A binder to this site on a putative phage protein from Hyphomicrobiales had to satisfy two kinds of chemistry at once. The mostly helical surface carried acidic side chains, which are costly to strip of water, beside aliphatic and aromatic ones, which favor burial.

Target sequence: MSAVTLALAKAHMNIDGTADDELIQLYIDAAETFVGNYIGKPLADLDPMPDDLKLAVLKLVAFYYEQREAVAFGITMQIAPYGVTSIANSYRENWFGEDGE

Starting nanobody (VHH): DVQLVESGGGLVQAGGSLRLSCAASGFTFSDYWMYWGRQAPGKGREWVSGIRADGSRTYYADSVKGRFTISRDNAKNTLYLQMNNLKPEDTALYYCARIVVDGTLRFYWGQGTQVTVSS

Modelled complex:
Amino acid sequence: MSAVTLALAKAHMNIDGTADDELIQLYIDAAETFVGNYIGKPLADLDPMPDDLKLAVLKLVAFYYEQREAVAFGITMQIAPYGVTSIANSYRENWFGEDGE
Amino acid sequence: DVQLVESGGGLVQAGGSLRLSCAASGFTFSDYWMYWGRQAPGKGREWVSGIRADGSRTYYADSVKGRFTISRDNAKNTLYLQMNNLKPEDTALYYCARIVVDGTLRFYWGQGTQVTVSS
Repeated sequence: MSAVTLALAKAHMNIDGTADDELIQLYIDAAETFVGNYIGKPLADLDPMPDDLKLAVLKLVAFYYEQREAVAFGITMQIAPYGVTSIANSYRENWFGEDGE
Repeated sequence: DVQLVESGGGLVQAGGSLRLSCAASGFTFSDYWMYWGRQAPGKGREWVSGIRADGSRTYYADSVKGRFTISRDNAKNTLYLQMNNLKPEDTALYYCARIVVDGTLRFYWGQGTQVTVSS
């Protein structure tokens, strides 16, 4: 079961209605995909998912949702939320920096 | 360079059907999630539907769920939107987008194809 559920994301963003549920689910899936690619493994392989990684995913979903109209109309250079990659960095597999060759 | 060219729009009576196409070029289509949006005259933009790069999951706005079907043919570099049971409120400029999942969730849009549904 995914640790970042639709219900949790809606609670994080204080959203009560259901009109955007599938859009939010798309954002959850995109955020988990990005974080998983960033750390070098699918988030589903983390059981349980650490609470700080959950927060990183939630921050990213909230960022996508807040900017959804601006992003939907064109190429937009947006500032990523602070703390997303700093949290995710502590979970990266560290093989690039150690073996440099 | 990246191009997205939508087609298949037109005038249709309420209850009718249309199939939109989005021809993609200038990038590896199968690597990217894709998206349909629309904008009606005098209204803000509205998302319509999204699809993962491999087609494994689709997403729909409540207003179109059960009536519209997004699909893709990665061999032909083409995105589709099958629109059934069209309503006058579906009248809009429809455009497709390439989604880049890179921490900002960026969209690259085509110019759009007009769909007009008469009552």

All structures and all gains or losses in binding were computed, and none was checked by experiment. Residues are numbered sequentially along each chain, not by an antibody scheme.

At the start, the binder's CDR2 residues R52, R57 and Y59 gathered around target D29, and framework K65 paired with target E22. CDR1 and CDR3 lay against the neighboring nonpolar surface, while framework R45 and W109 met target A72 and F73.

## Step 1: Y35F+R57G+G103A

Y35F+R57G+G103A was predicted to bind more tightly than the start and became the running best. In CDR1, Y35 had only grazed target A72, whereas F35 rested against target L26. In CDR3, the added methyl of A103 firmed up glancing contacts with target F34 and A80. These nonpolar gains may have outweighed the loss of R57's salt bridge to target D29 and of W109's contact with target G74, though no mutation was isolated.

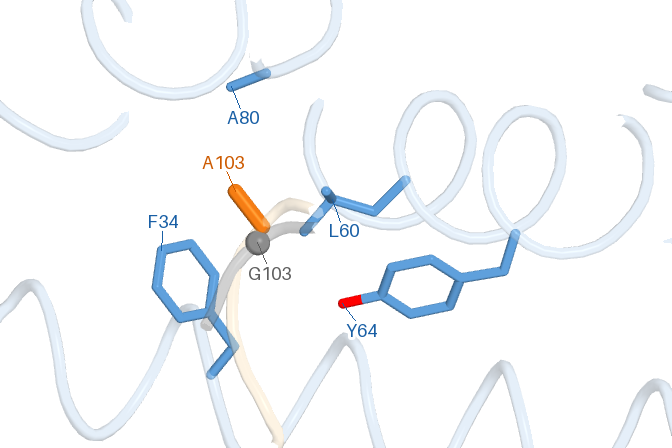
G103A, with the old residue gray, the new one orange and target F34, L60, Y64 and A80 blue. Each close-up shows one of several predicted models, with close polar atoms joined by dashes; the text follows the consensus of the predictions, so the two can differ.

## Step 2: V100I+D102N+A103N

With V100I+D102N+A103N, predicted affinity fell sharply, and the running best stood. Within CDR3, V100 had lacked a steady partner, while D102 had touched target F34 and hydrogen-bonded through its backbone to target Y64. The variant could not be placed reliably, but a polar amide at 103 plausibly suited target F34 and A80 poorly.

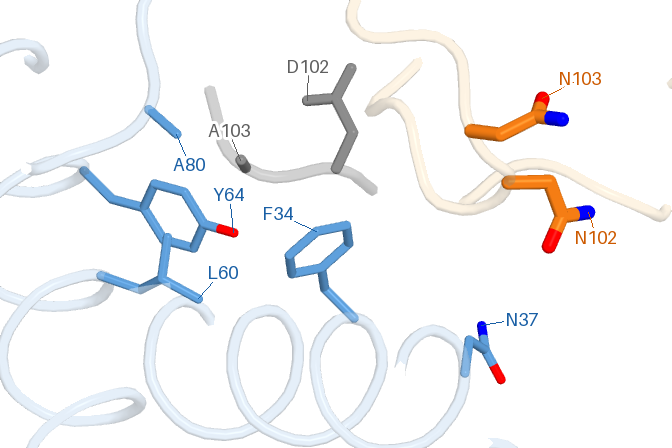
A103N and D102N overlaid on the earlier design's pose, near target F34, Y64 and A80.

## Step 3: V101L

V101L alone was predicted to diminish binding greatly and was not kept. The CDR3 valine had sat against target A30 and T33, and no dependable complex emerged with leucine. The longer side chain may have been hard to accommodate in this particular version of the binder.

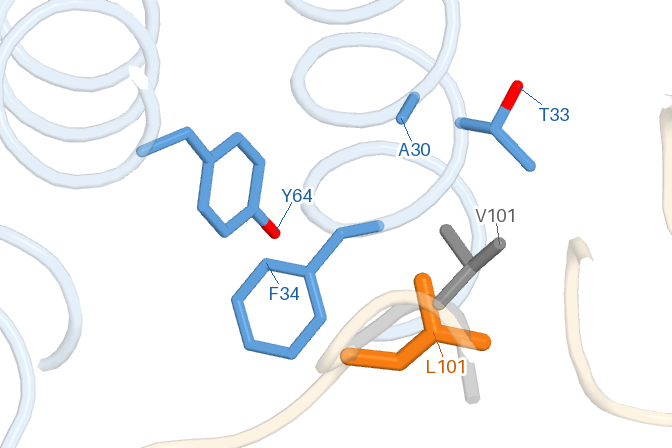
V101L beside target A30, T33, F34 and Y64.

## Step 4: R52Q+D102P+A103N

R52Q+D102P+A103N was predicted to bind far more weakly than the running best, and its placement was uncertain. Glutamine removed a CDR2 charge near target D29, proline constrained the backbone that had bonded to target Y64, and asparagine made a nonpolar contact position polar. Any of these could have contributed.

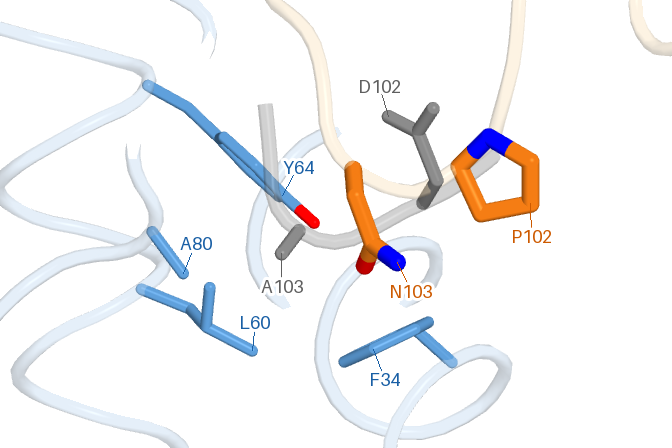
A103N and D102P laid onto the earlier design's pose, with target F34, L60, Y64 and A80.

## Step 5: F35Y+V101I+A103F

Predicted affinity fell steeply for F35Y+V101I+A103F, which was set aside. The replaced residues had all made packing contacts: F35 with target L26, V101 with target A30 and T33, and A103 with target F34 and A80. Each grew larger, but without a trustworthy pose the cause remained open.

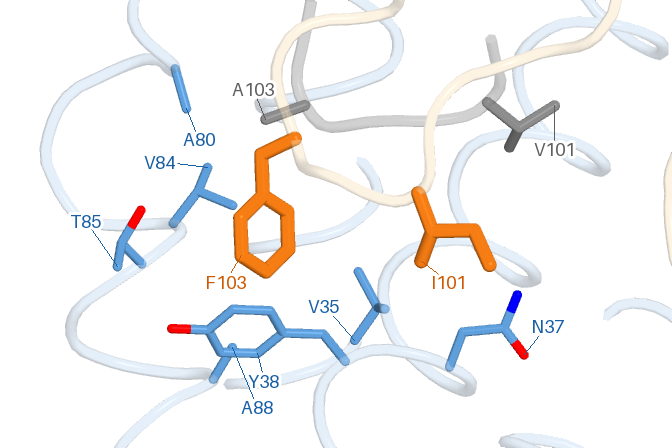
A103F and V101I, with target Y38, A80, V84 and T85.

## Step 6: V101M+T104F+L105W

V101M+T104F+L105W brought a large fall in predicted affinity and was dropped. In CDR3, T104 had lain against target F63, M77 and Q78, and L105 against target Y27 and Y64. Enlarging both along with V101 may have crowded the loop, although no reliable structure was available to show it.

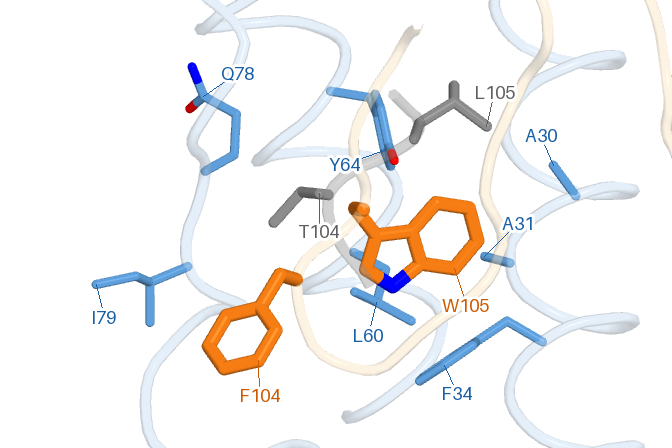
L105W and T104F among target F34, L60, Y64, Q78 and I79.

## Step 7: G57R

G57R was predicted to boost binding and joined the running best. Glycine had offered the target no steady contact, while the restored CDR2 arginine lay along target Q25 and formed a salt bridge with target D29. This single mutation showed the value of arginine here, probably through both reach and charge. It also suggested that step 1 had gained in spite of R57G.

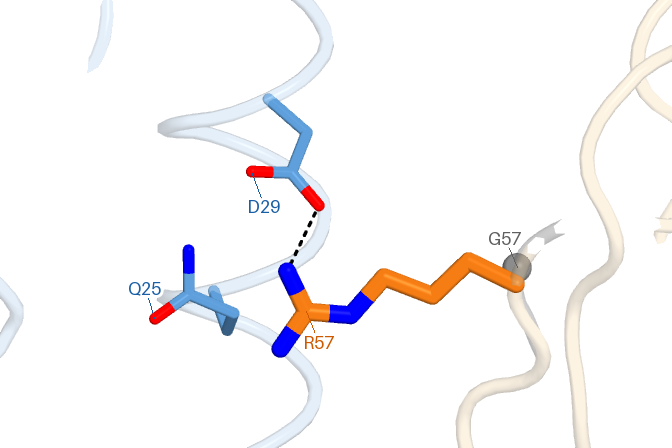
G57R next to target Q25 and D29.

## Step 8: F35V+V101F+T104L

F35V+V101F+T104L was predicted to bind more weakly than the new running best. The short V35 no longer reached target L26, and F101 kept target A30 but lost T33 and F34. L104 added target Q78 and I79, and binder W47 and L105 picked up target L26 and A30, respectively. Those additions apparently did not repay the losses.

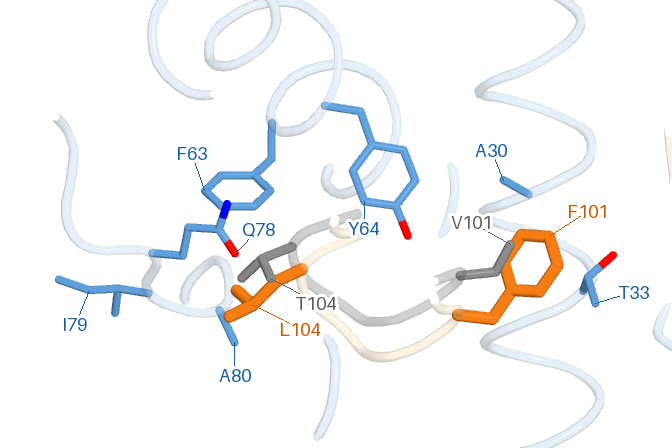
T104L and V101F, with target A30, T33, F63, Q78 and I79.

## Step 9: V101A+L105P+R106Y

For V101A+L105P+R106Y, predicted affinity fell far below the running best, and no convincing pose was found. Alanine shortened the side chain facing target A30, proline replaced the leucine against target Y27 and Y64, and tyrosine replaced the arginine touching target M77. Lost packing or a distorted CDR3 could have been responsible.

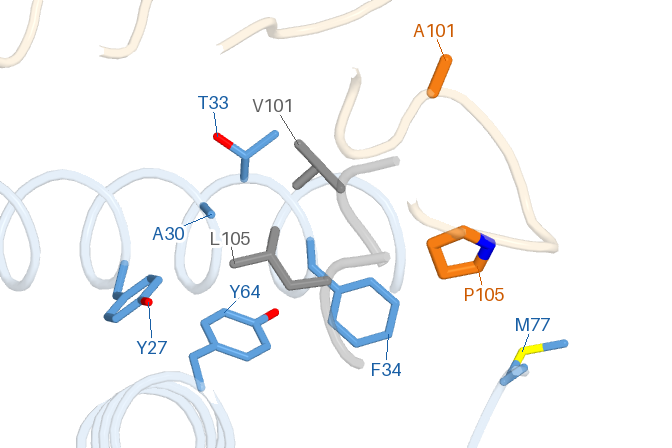
L105P and V101A overlaid on the earlier design's pose, near target Y27, A30, T33 and Y64.

## Step 10: W33N+D102N+A103N

W33N+D102N+A103N was predicted to diminish binding severely and was discarded. In CDR1, the indole of W33 had covered target L26, D29 and A30, a span that asparagine was unlikely to match. Like the earlier variants with N103, this one could not be placed with confidence, but each had also changed D102.

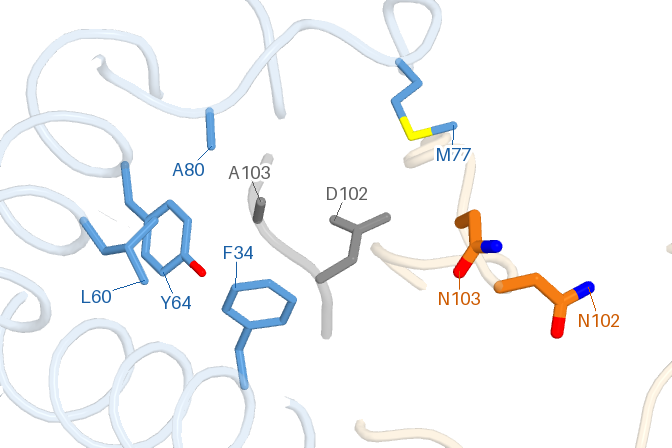
A103N and D102N on the earlier design's pose, with target F34, Y64, M77 and A80.

## Step 11: A53D+V101L+A103F

With A53D+V101L+A103F, predicted affinity rose, and all three mutations entered the running best. Where A103 had touched only target F34, F103 spread across target F34, Y38, A80, V84 and T85, a largely hydrophobic patch suited to a phenyl ring. L101 held target A30 and T33 but gave up F34, and CDR2 position 53 had no steady contact before or after.

Burial of F103 was the likeliest explanation, though it was not isolated. L101 and F103 had each appeared in a variant that fared badly, in steps 3 and 5, so their effects seemed to depend on the rest of the binder, which now included R57 and D53.

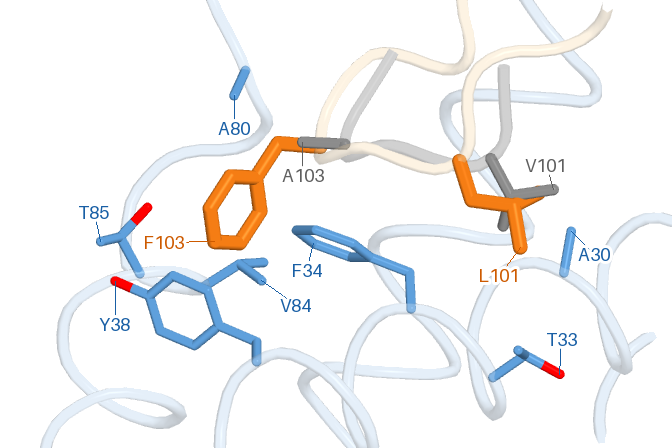
A103F and V101L, with target A30, T33, F34, Y38, A80, V84 and T85.

## Step 12: R52Y+D102M+F103W

R52Y+D102M+F103W was predicted to bind much more weakly, leaving the running best unchanged. Tyrosine could not reproduce R52's salt bridge to target D29, and the other mutations altered CDR3 where it met target Y64 and the patch around F34. The modelled complex was too uncertain to separate these effects.

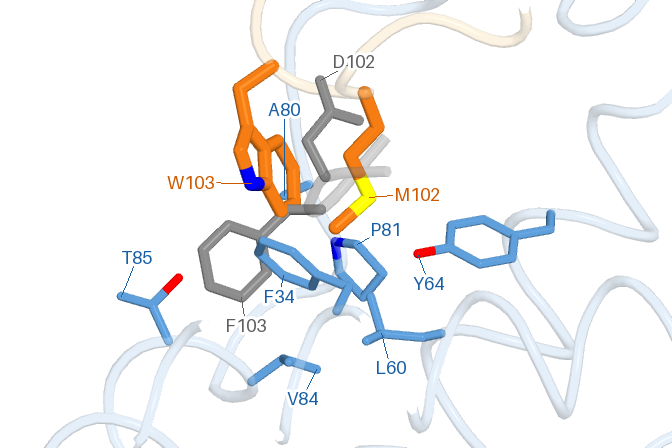
F103W and D102M laid onto the earlier design's pose, near target F34, Y64, A80 and V84.

## Step 13: F35M+D102W+F103Y

Predicted affinity fell heavily with F35M+D102W+F103Y, and none was retained. M35 lost target L26, and Y103 kept only target F34, perhaps because its hydroxyl was costly to bury. W102 touched target F34 and preserved the hydrogen bond to target Y64, as a bond made by the backbone can survive a change of side chain.

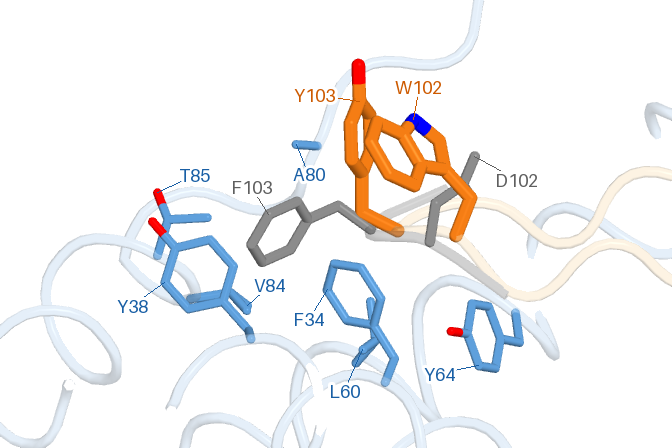
F103Y and D102W beside target F34, Y38, Y64 and V84.

## Step 14: D102W+F103W+F107L

D102W+F103W+F107L was predicted to bind far more weakly than the running best. W103 kept most of the phenylalanine's partners but lost target T85. W102 settled on target A30 and F34 while binder L101 lost target A30 and T33, suggesting that the indole displaced its neighbor. Further along CDR3, L107 merely brushed target V71, where F107 had covered V71 and A72.

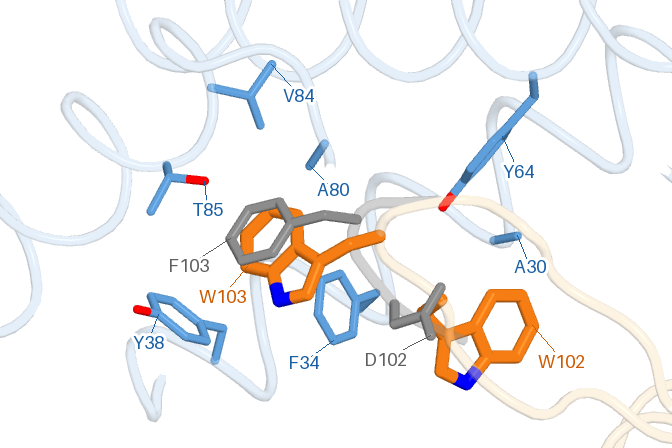
F103W and D102W, with target A30, F34, Y38, Y64 and T85.

## Step 15: Y32D+W33R+F35Y

The CDR1 combination Y32D+W33R+F35Y was predicted to diminish binding greatly and was not adopted. Position 32 still had no steady contact, and Y35 still met target L26. R33 kept target D29 and A30 but lost T33, and R52's salt bridge to target D29 disappeared, possibly because the arginines competed. Binder L101 also shifted from target T33 toward Y27 and Y64, and framework R45 lost target F73.

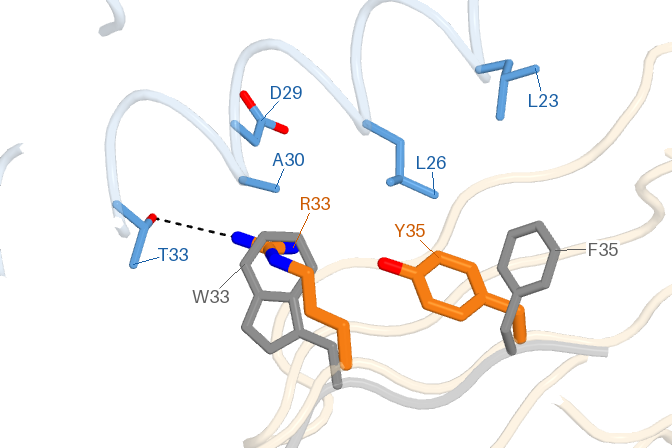
W33R and F35Y facing target L26, D29, A30 and T33.

## Step 16: W33I+F35V+R57K

For W33I+F35V+R57K, predicted affinity fell sharply, and the running best stayed. I33 only skimmed target L26 and A30, and V35 lost target L26. K57 kept the salt bridge to target D29 but not the contact with Q25, while R52's bridge was lost. The smaller CDR1 side chains probably left this helix poorly covered.

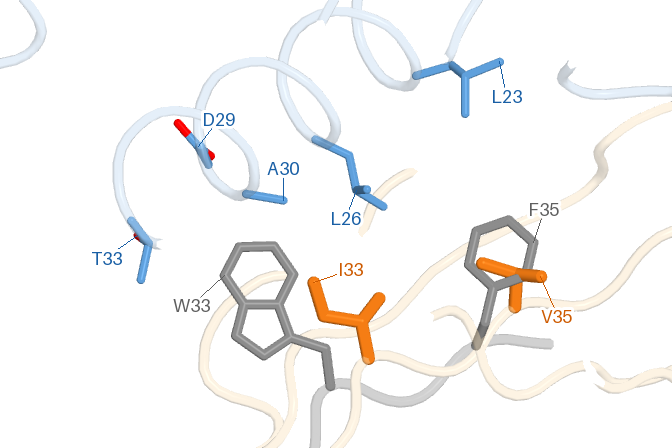
W33I and F35V near target L23, L26, D29 and A30.

## The resulting design and its interface

The best design was that of step 11, which differed from the start by Y35F+A53D+V101L+G103F. It was predicted to bind far more tightly than the start, with moderate confidence in the modelled interface.

Final sequence: DVQLVESGGGLVQAGGSLRLSCAASGFTFSDYWMFWGRQAPGKGREWVSGIRDDGSRTYYADSVKGRFTISRDNAKNTLYLQMNNLKPEDTALYYCARIVLDFTLRFYWGQGTQVTVSS

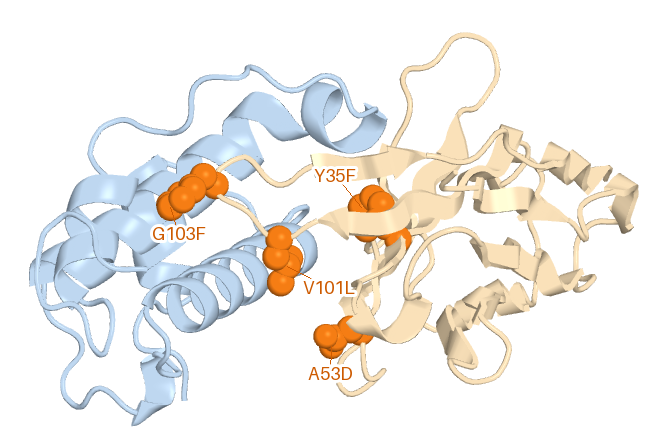
The whole final complex, with the target pale blue, the binder pale orange and side chains that differ from the start as orange spheres.

On the acidic part of the site, the predictions favored long, positive side chains: R52 and R57 at target D29, supported by a hydrogen bond from Y59. Binder K65 paired with target E22, although neither Y59 nor the framework was varied. Alongside them, the aromatic W33 and F35 covered the target helix from L26 to T33.

On the nonpolar part, the predictions favored phenylalanine at 103 against target F34, Y38 and V84, together with leucine at 101, and with D102, T104, L105 and F107 retained. They disfavored variants that shrank 33 or 35, removed the charge at 52 or 57, replaced D102, put proline in CDR3, or carried asparagine, tyrosine or tryptophan at 103. Apart from arginine at 57, these preferences rested on combined mutations, so they applied most safely to the side chains as a set.